# Editing an antibody Fv against a DUF2116 family Zn-ribbon domain-containing protein

The target was a DUF2116 family Zn-ribbon domain-containing protein.

Target sequence: MSTEERTCLECDTPLRGRMDQKFCSDQCRNSYHNRMNSDANKLMRNINNALRKNRRILAELNPDGKARVRRDVLARKGFNFNYYTNIYQTKSGTTYYFCYDQGYIISDEKYFTLVKKEEYID

Starting Fv, numbered sequentially along each of its heavy (H:) and light (L:) chains: VH: EVKLVESGGDLVKPGGSLKLSCAASGFTFSDYGMSWVRQTPDKRLEWVATIDYDGDDTYYPDSVKGRFTISRDNAKNTLYLQIDSLKSEDTAIYFCARLYTMTYIAYWGQGTSVTVSS VL: DIVMTQSPATLSVTPGDRVSLSCRASQTIEDWLHWYQQKSHESPRLLIKFASTLQSGIPSRFSGSGSGSDFTLSINSVEPEDVGVYYCQNSDSLLQTFGGGTKLEIK

Computed backbone of the complex, before any changes:
């Protein structure tokens, strides 16, 4: 065989079947997909943990459902400003950021306004 | 028990200066924003200054900006208001106020009286 | 600045009456509105926060309503100890403003 060989995506064993065959065995196919699914699950779990921590921090700082807090207070508690579940933009240009039912607006350079999304919870 | 005790009110002449103090106890002073609110003889309430919990930011209405300076000493649990270029309309009872989350006033002091008279 | 307008200036009532005190903002402040009571020779105290939430320790005869620019403090059965001046306060920004007050008197 002086030409290119098709090989298993998991173990590199030469393939001898249909031209669309990607794995030499069911075991290799299952191992490949299990590994890919495990990496995806780790990513989703890490993001979900950051979002849950963010929600907890917002809820602790906002027992009344409205509050005005400094950004550095959020930062000291370990708030991750890169993660939110959704945003809502008003017609006037105000952007609400939500970590589930706990939300905030950036009121100015230093202060966040915290809010609670009553309709989202039902 | 939250306690706010103002002092330093006096009878002063127009153009003079005065420094008010508010001694705070019964809570962690450095956790809270603070305000000064005055009550004029006609019983109106006027907000005159706010300071955040670490003293980095201060806020004033236009009517007193440039004449009033709010400050705090978190090591001494004390809030201050420096009043310069006093005018007759500054005659009032001055209250120290503890804010909740830079919003409503949860606690008020008993007030200290300032009278500006020639 | 947001102007807060209270009416009436004075309200004379009989014990047991239901009363309503009005507060109007010059622009919308959503529900960033608080109510205070000041009895004679006392400091103000918080009654209602965020338009409608009763402060702990305040009698249930007090209630607040409204949002946007029109707000109402209600006392469903006035008692003699309710005599005093009632103020609304805007906190929609870090700049605070008070209404002119409504004096409640007993006939």
């Amino acid at each position: 065989m002086s030409t290119e060989e098709r090989t298993c995506l998991e173990c590199d064993t030469p393939l001898r079947g249909r031209m669309d065959q990607k794995f030499c065995s069911d075991q290799c196919r299952n191992s490949y997909h299990n590994r890919m699914n495990s990496d995806a699950n780790k990513l989703m779990r890490n993001i979900n943990n950051a979002l849950r921590k963010n929600r907890r921090i917002l809820a602790e700082l906002n027992p009344d459902g409205k509050a005005r807090v400094r950004r550095d207070v959020l930062a000291r508690k370990g708030f991750n400003f890169n993660y939110y579940t959704n945003i809502y933009q008003t017609k006037s240009g105000t952007t609400y950021y939500f970590c589930y039912d706990q939300g905030y607006i950036i009121s100015d350079e230093k202060y966040f306004t915290l809010v609670k999304k009553e309709e989202y919870i039902d | 028990e939250v306690k706010l005790v103002e002092s330093g009110g006096d009878l002063v002449k127009p153009g003079g200066s005065l420094k008010l103090s508010c001694a705070a106890s019964g809570f962690t002073f450095s956790d809270y924003g603070m305000s000064w609110v005055r009550q004029t003889p006609d019983k109106r309430l006027e907000w005159v200054a706010t300071i955040d919990y670490d003293g980095d930011d201060t806020y004033y209405p236009d009517s007193v900006k440039g004449r009033f300076t709010i400050s705090r000493d978190n090591a001494k649990n004390t809030l201050y208001l420096q009043i310069d270029s006093l005018k007759s309309e500054d005659t009032a009872i001055y209250f120290c106020a503890r804010l909740y989350t830079m919003t409503y006033i949860a606690y008020w002091g008993q007030g200290t009286s300032v009278t500006v008279s020639s | 600045d947001i102007v807060m307008t209270q009416s009436p200036a004075t309200l004379s009532v009989t014990p047991g009456d239901r009363v309503s005190l009005s507060c109007r903002a010059s622009q919308t402040i959503e529900d960033w509105l608080h109510w205070y009571q000041q009895k004679s020779h006392e400091s103000p105290r918080l009654l209602i926060k965020f338009a409608s939430t009763l402060q702990s320790g305040i009698p249930s005869r007090f209630s607040g309503s409204g949002s946007g620019s029109d707000f109402t403090l209600s006392i469903n059965s006035v008692e003699p100890e309710d005599v005093g001046v009632y103020y609304c306060q805007n906190s929609d920004s870090l700049l605070q403003t008070f209404g002119g007050g409504t004096k409640l008197e007993i006939k």

All structures and binding changes here were computed from modelled interfaces, and none was measured.

## Light chain W to Y at position 32

The predicted consequence of W to Y at position 32, in CDR-L1, was greatly weakened binding. In the parent, the best design so far, L:W32 lay against K66 and T113 on the target's strands. With tyrosine, the complex could not be modelled reliably. The broad indole ring probably covered these side chains in a way the smaller phenol could not. The starting design remained the parent.

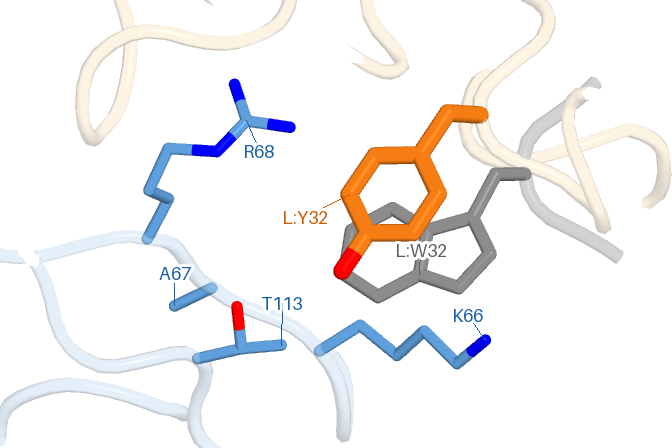
Light chain W to Y at position 32 beside target K66, R68 and T113, with the old side chain gray, the new one orange and target residues blue. Here and below, any dashes link polar atoms that lie close in one sampled model; the description keeps to bonds found in a majority of the models.

## Heavy chain Y to W at position 53 and light chain K to A at position 49

With Y to W at position 53 in CDR-H2 and K to A at position 49 in the light framework, the design fell far short of the parent in predicted binding. H:Y53 had rested on target R70 and V73 and hydrogen-bonded to D72, while L:K49 had formed a salt bridge with target D64.

No dependable pose emerged. Tryptophan may have been too bulky, and alanine could not pair with a carboxylate, but the two effects could not be separated. Both edits were dropped.

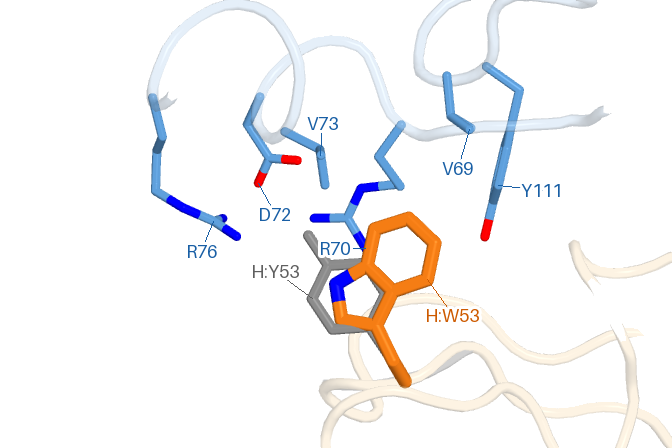
Heavy chain Y to W at position 53, laid onto the parent's pose, near target R70, D72 and V73.

## Light chain E to L at position 30

With E to L at position 30, in CDR-L1, the design likely ranked alongside the parent as a binder. L:E30 had only grazed target K66, and leucine made no lasting contact. The charge at this peripheral position seemed to matter little, perhaps because L:D31 already paired with K66. The parent was retained.

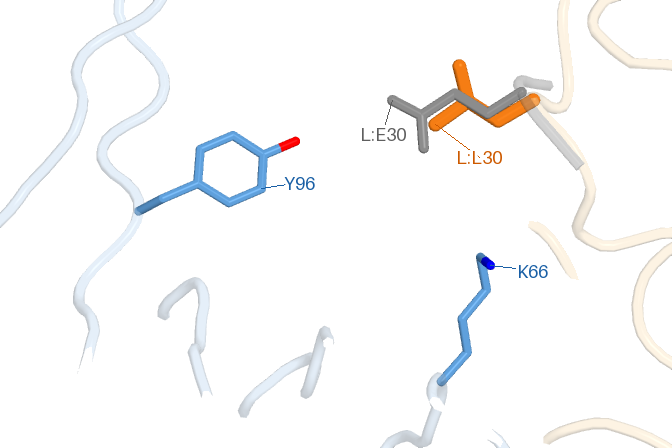
Light chain E to L at position 30, with target K66 and Y96.

## Heavy chain Y to N at position 53 and D to E at position 56

The affinity predicted for Y to N at position 53 with D to E at position 56, both in CDR-H2, trailed that of the parent. Asparagine removed the ring that had covered target R70 and V73. Glutamate kept the charge of H:D56, a salt-bridge partner of R70, but lengthened its reach. Either could have unsettled the loop, and the pose was too uncertain to show which. Neither edit was kept.

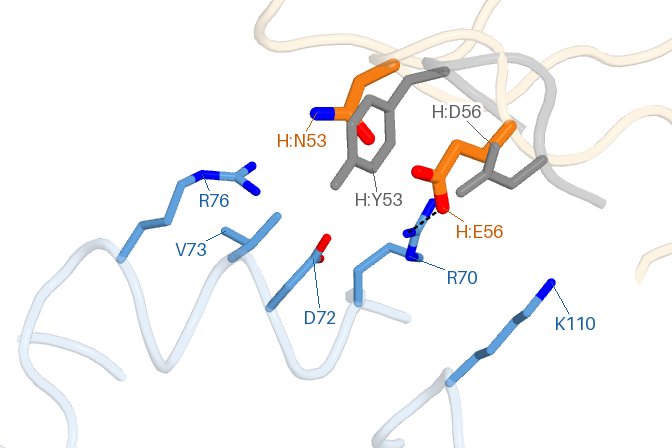
Heavy chain Y to N at position 53 and D to E at position 56, around target R70, V73 and K110.

## Heavy chain Y to F at position 53 and light chain S to Y at position 91

There was reason to expect stronger binding from Y to F at position 53 in CDR-H2 together with S to Y at position 91 in CDR-L3. H:F53 gave up the hydrogen bond to target D72 but stayed against R70 and V73, suggesting that the ring mattered more than the hydroxyl. L:Y91 kept the backbone hydrogen bond that serine had made to target R68.

Elsewhere, H:T103 settled against target A67, while H:M102 and L:L94 lost their packing with R68, and L:D31 its packing with K66. Neither edit could be credited alone, and the design carrying both became the parent.

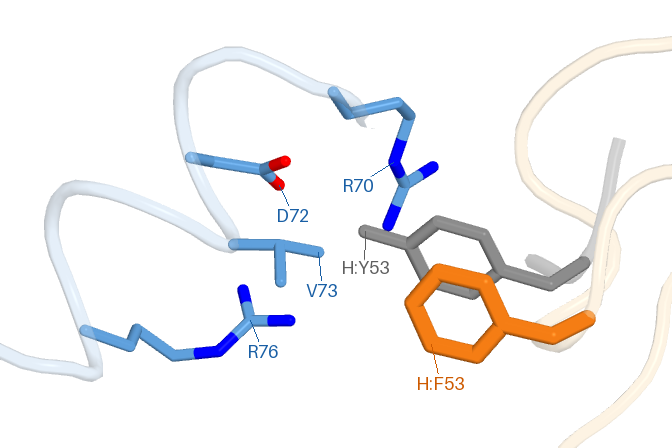
Heavy chain Y to F at position 53, with target R70, D72 and V73.

## Light chain L to W at position 94

Predicted binding under L to W at position 94, in CDR-L3, was impaired. Leucine had touched target Y111, and tryptophan reached both Y111 and R68. However, the salt bridge from H:D56 to target R70 disappeared, as did the packing of H:M102 with Y111 and the backbone hydrogen bond from L:D92 to R68. In this setting, the larger ring apparently gained its contact at the expense of others. The parent kept leucine.

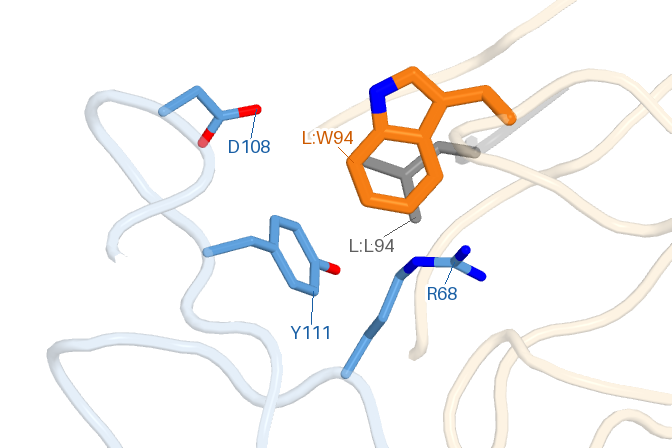
Light chain L to W at position 94, with target R68, D108 and Y111.

## Heavy chain A to D at position 106

The computed consequence of A to D at position 106, in CDR-H3, was strengthened binding. Neither residue made sustained contact with the target, but nearby H:Y104 now packed against target D64. Aspartate may have influenced the loop's shape, although the contacts did not establish a mechanism. This design became the parent.

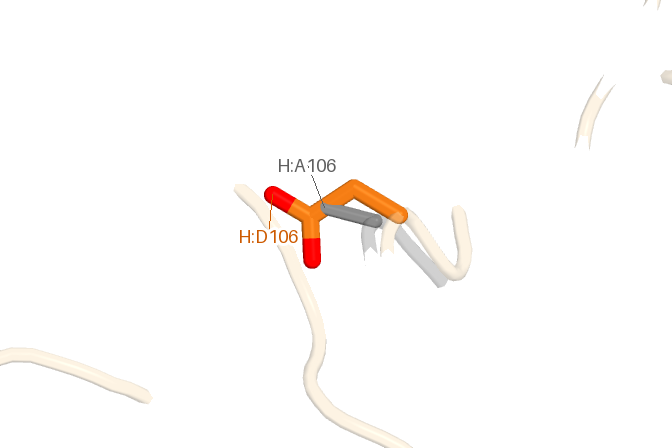
Heavy chain A to D at position 106, with no target residue close enough to be drawn.

## Light chain L to W at position 94, with H:D106 present

Assessed on the new parent, L to W at position 94 outperformed it in predicted binding. Tryptophan again extended the contact from target Y111 to R68, and H:M102 again left Y111. This time H:M102 packed against R68, H:D52 gained a hydrogen bond to Y111, and the earlier losses at H:D56 and L:D92 did not recur.

An indole suits both an aromatic neighbour and an arginine, but its benefit evidently depended on context. The two parents differed only at H:106, so a subtle change in CDR-H3 may have helped accommodate the ring. L:W94 was carried forward.

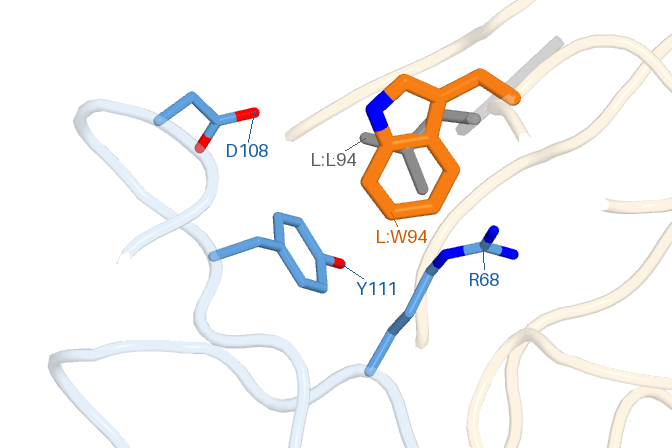
Light chain L to W at position 94 in the H:D106 background, with target R68, D108 and Y111.

## Heavy chain Y to M at position 100 and M to E at position 102

With Y to M at position 100 and M to E at position 102, both in CDR-H3, the design likely ranked far below the parent as a binder. H:Y100 had leaned on target P63. H:M102 had lain along target R68 and bonded to it through the backbone.

The model found no convincing placement for the variant. Glutamate might seem a natural partner for arginine, but burying a charge in place of methionine can be costly. Losing the ring against proline was an equally plausible cause. Both edits were discarded.

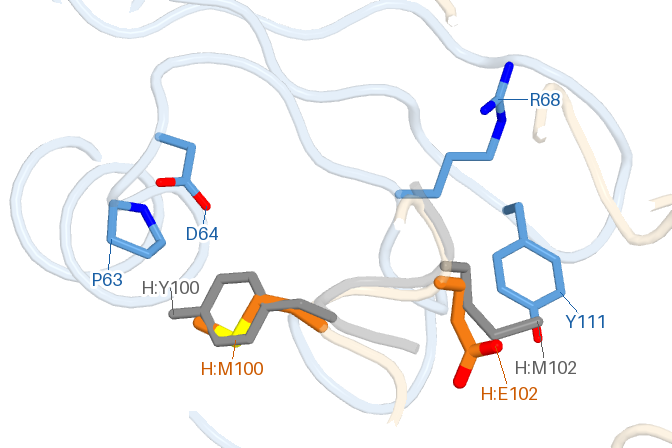
Heavy chain Y to M at position 100 and M to E at position 102, near target P63, R68 and Y111.

## Heavy chain D to L at position 52

The modelled affinity conferred by D to L at position 52, in CDR-H2, lagged far behind the parent's. H:D52 had formed a salt bridge with target R70 and a hydrogen bond with Y111. Leucine, similar in shape but nonpolar, could supply neither, and the pose became unreliable. This single edit pointed to the carboxylate as an anchor, and aspartate stayed.

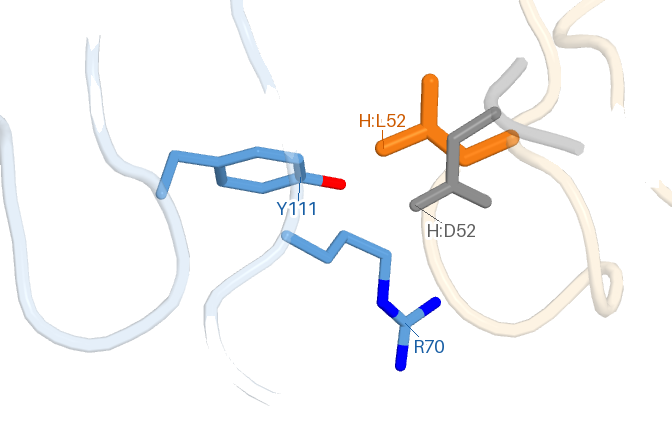
Heavy chain D to L at position 52, with target R70 and Y111.

## Heavy chain F to Y at position 53 and Y to D at position 59

There was reason to expect much weaker binding from F to Y at position 53 with Y to D at position 59, both in CDR-H2. The restored H:Y53 met target R70 and V73 as phenylalanine had. H:Y59 had only brushed target Y111, and aspartate had no persistent contact.

H:D56 lost its salt bridge to R70, and H:M102 lost both packing and hydrogen bonding to target R68. Since tyrosine at H:53 had supported the starting interface, suspicion fell on H:D59, though it was not tested alone. The parent was unchanged.

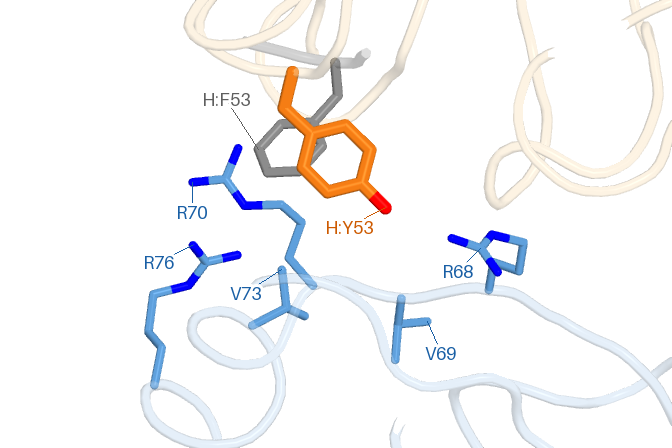
Heavy chain F to Y at position 53, with target R70, V73 and R76.

## Heavy chain D to F at position 56

Computed binding suffered under D to F at position 56, in CDR-H2. In this parent, H:D56 formed salt bridges with target R70 and K110, whereas phenylalanine only skimmed R70. The hydrogen bond from H:D52 to target Y111 and the packing of H:M102 with R68 also vanished. A neutral ring appeared to be a poor substitute for an acid between these basic residues, and the edit was set aside.

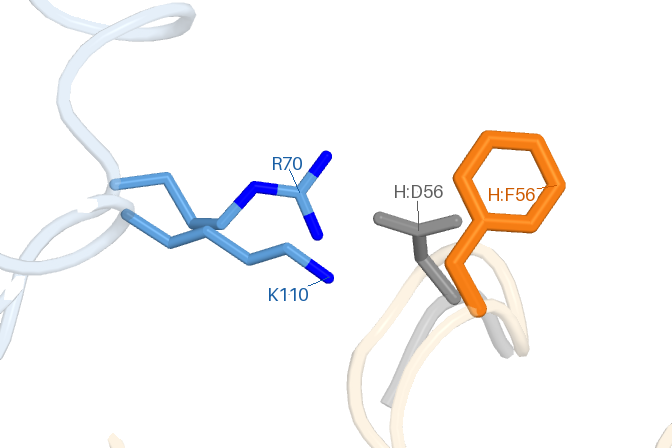
Heavy chain D to F at position 56, with target R70 and K110.

## Light chain Y to L at position 91

The predicted consequence of Y to L at position 91, in CDR-L3, was a large loss of binding. The backbone hydrogen bonds to target R68 from this position and from H:M102 were both lost, although H:T103 came to rest against R68. Serine and tyrosine had each supported those bonds, so size alone was no explanation. Leucine's branched shape may have disturbed the loops around the arginine. Tyrosine was retained.

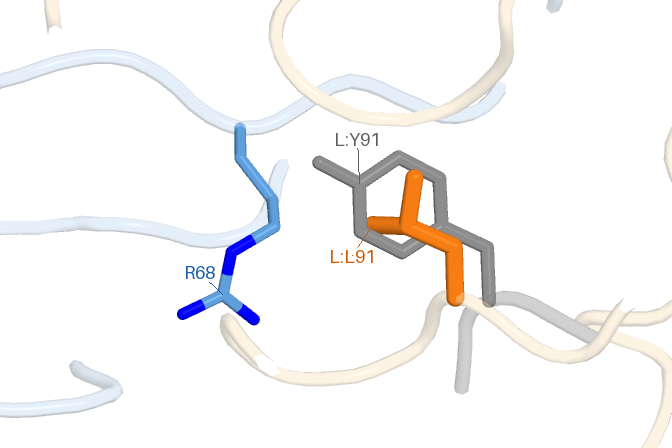
Light chain Y to L at position 91, with target R68.

## Light chain D to E at position 92

Assessed in the model, the design with D to E at position 92, in CDR-L3, bound about as well as the parent. Both residues made a backbone hydrogen bond to target R68, which probably explained the tolerance for a longer side chain. The parent kept aspartate.

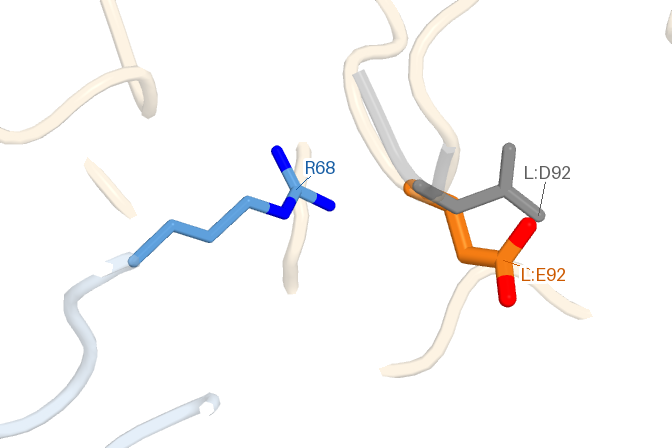
Light chain D to E at position 92, with target R68.

## The final design

The best design overall carried H:F53, H:D106, L:Y91 and L:W94. It was predicted to bind far better than the start, with moderate confidence in its modelled interface.

Final sequence: VH: EVKLVESGGDLVKPGGSLKLSCAASGFTFSDYGMSWVRQTPDKRLEWVATIDFDGDDTYYPDSVKGRFTISRDNAKNTLYLQIDSLKSEDTAIYFCARLYTMTYIDYWGQGTSVTVSS VL: DIVMTQSPATLSVTPGDRVSLSCRASQTIEDWLHWYQQKSHESPRLLIKFASTLQSGIPSRFSGSGSGSDFTLSINSVEPEDVGVYYCQNYDSWLQTFGGGTKLEIK

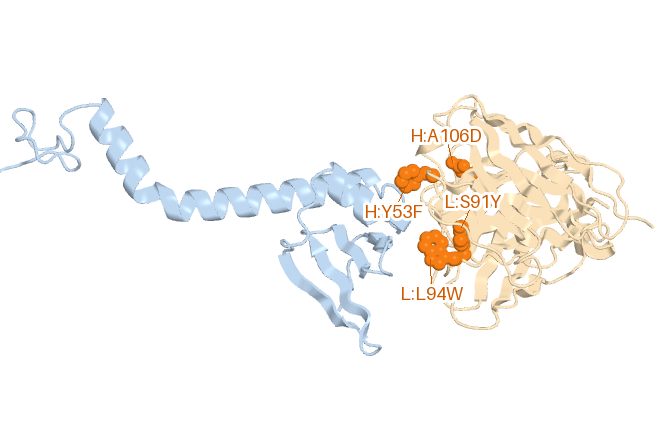
The whole final complex, with the target pale blue, the binder pale orange and side chains that differ from the start as orange spheres.

## What the predictions favored

Around target R70 and K110, the predictions favored an acidic CDR-H2. H:D52, H:D54 and H:D56 paired with R70, and H:D56 and H:D57 with K110. Hydrophobic replacements at H:52 and H:56 were unfavorable. Beside these acids, phenylalanine at H:53 suited R70 and V73, while designs with tryptophan or asparagine there fared worse, always alongside another edit.

Target R68 called for well-placed backbone groups from H:T101, H:M102, L:Y91 and L:D92, with packing from methionine and tryptophan. Leucine at L:91 was one to avoid. L:W94, spanning R68 and Y111, helped only with the non-contacting H:D106 present.

Near target K66 and T113, tryptophan at L:32 was strongly preferred to tyrosine. L:K49 and H:Y104 served target D64, and H:Y100 covered P63, though none was changed alone. The paired edits also counselled caution about adding acids at H:59 or H:102. Leucine at L:30 and glutamate at L:92 were tolerated without predicted gain.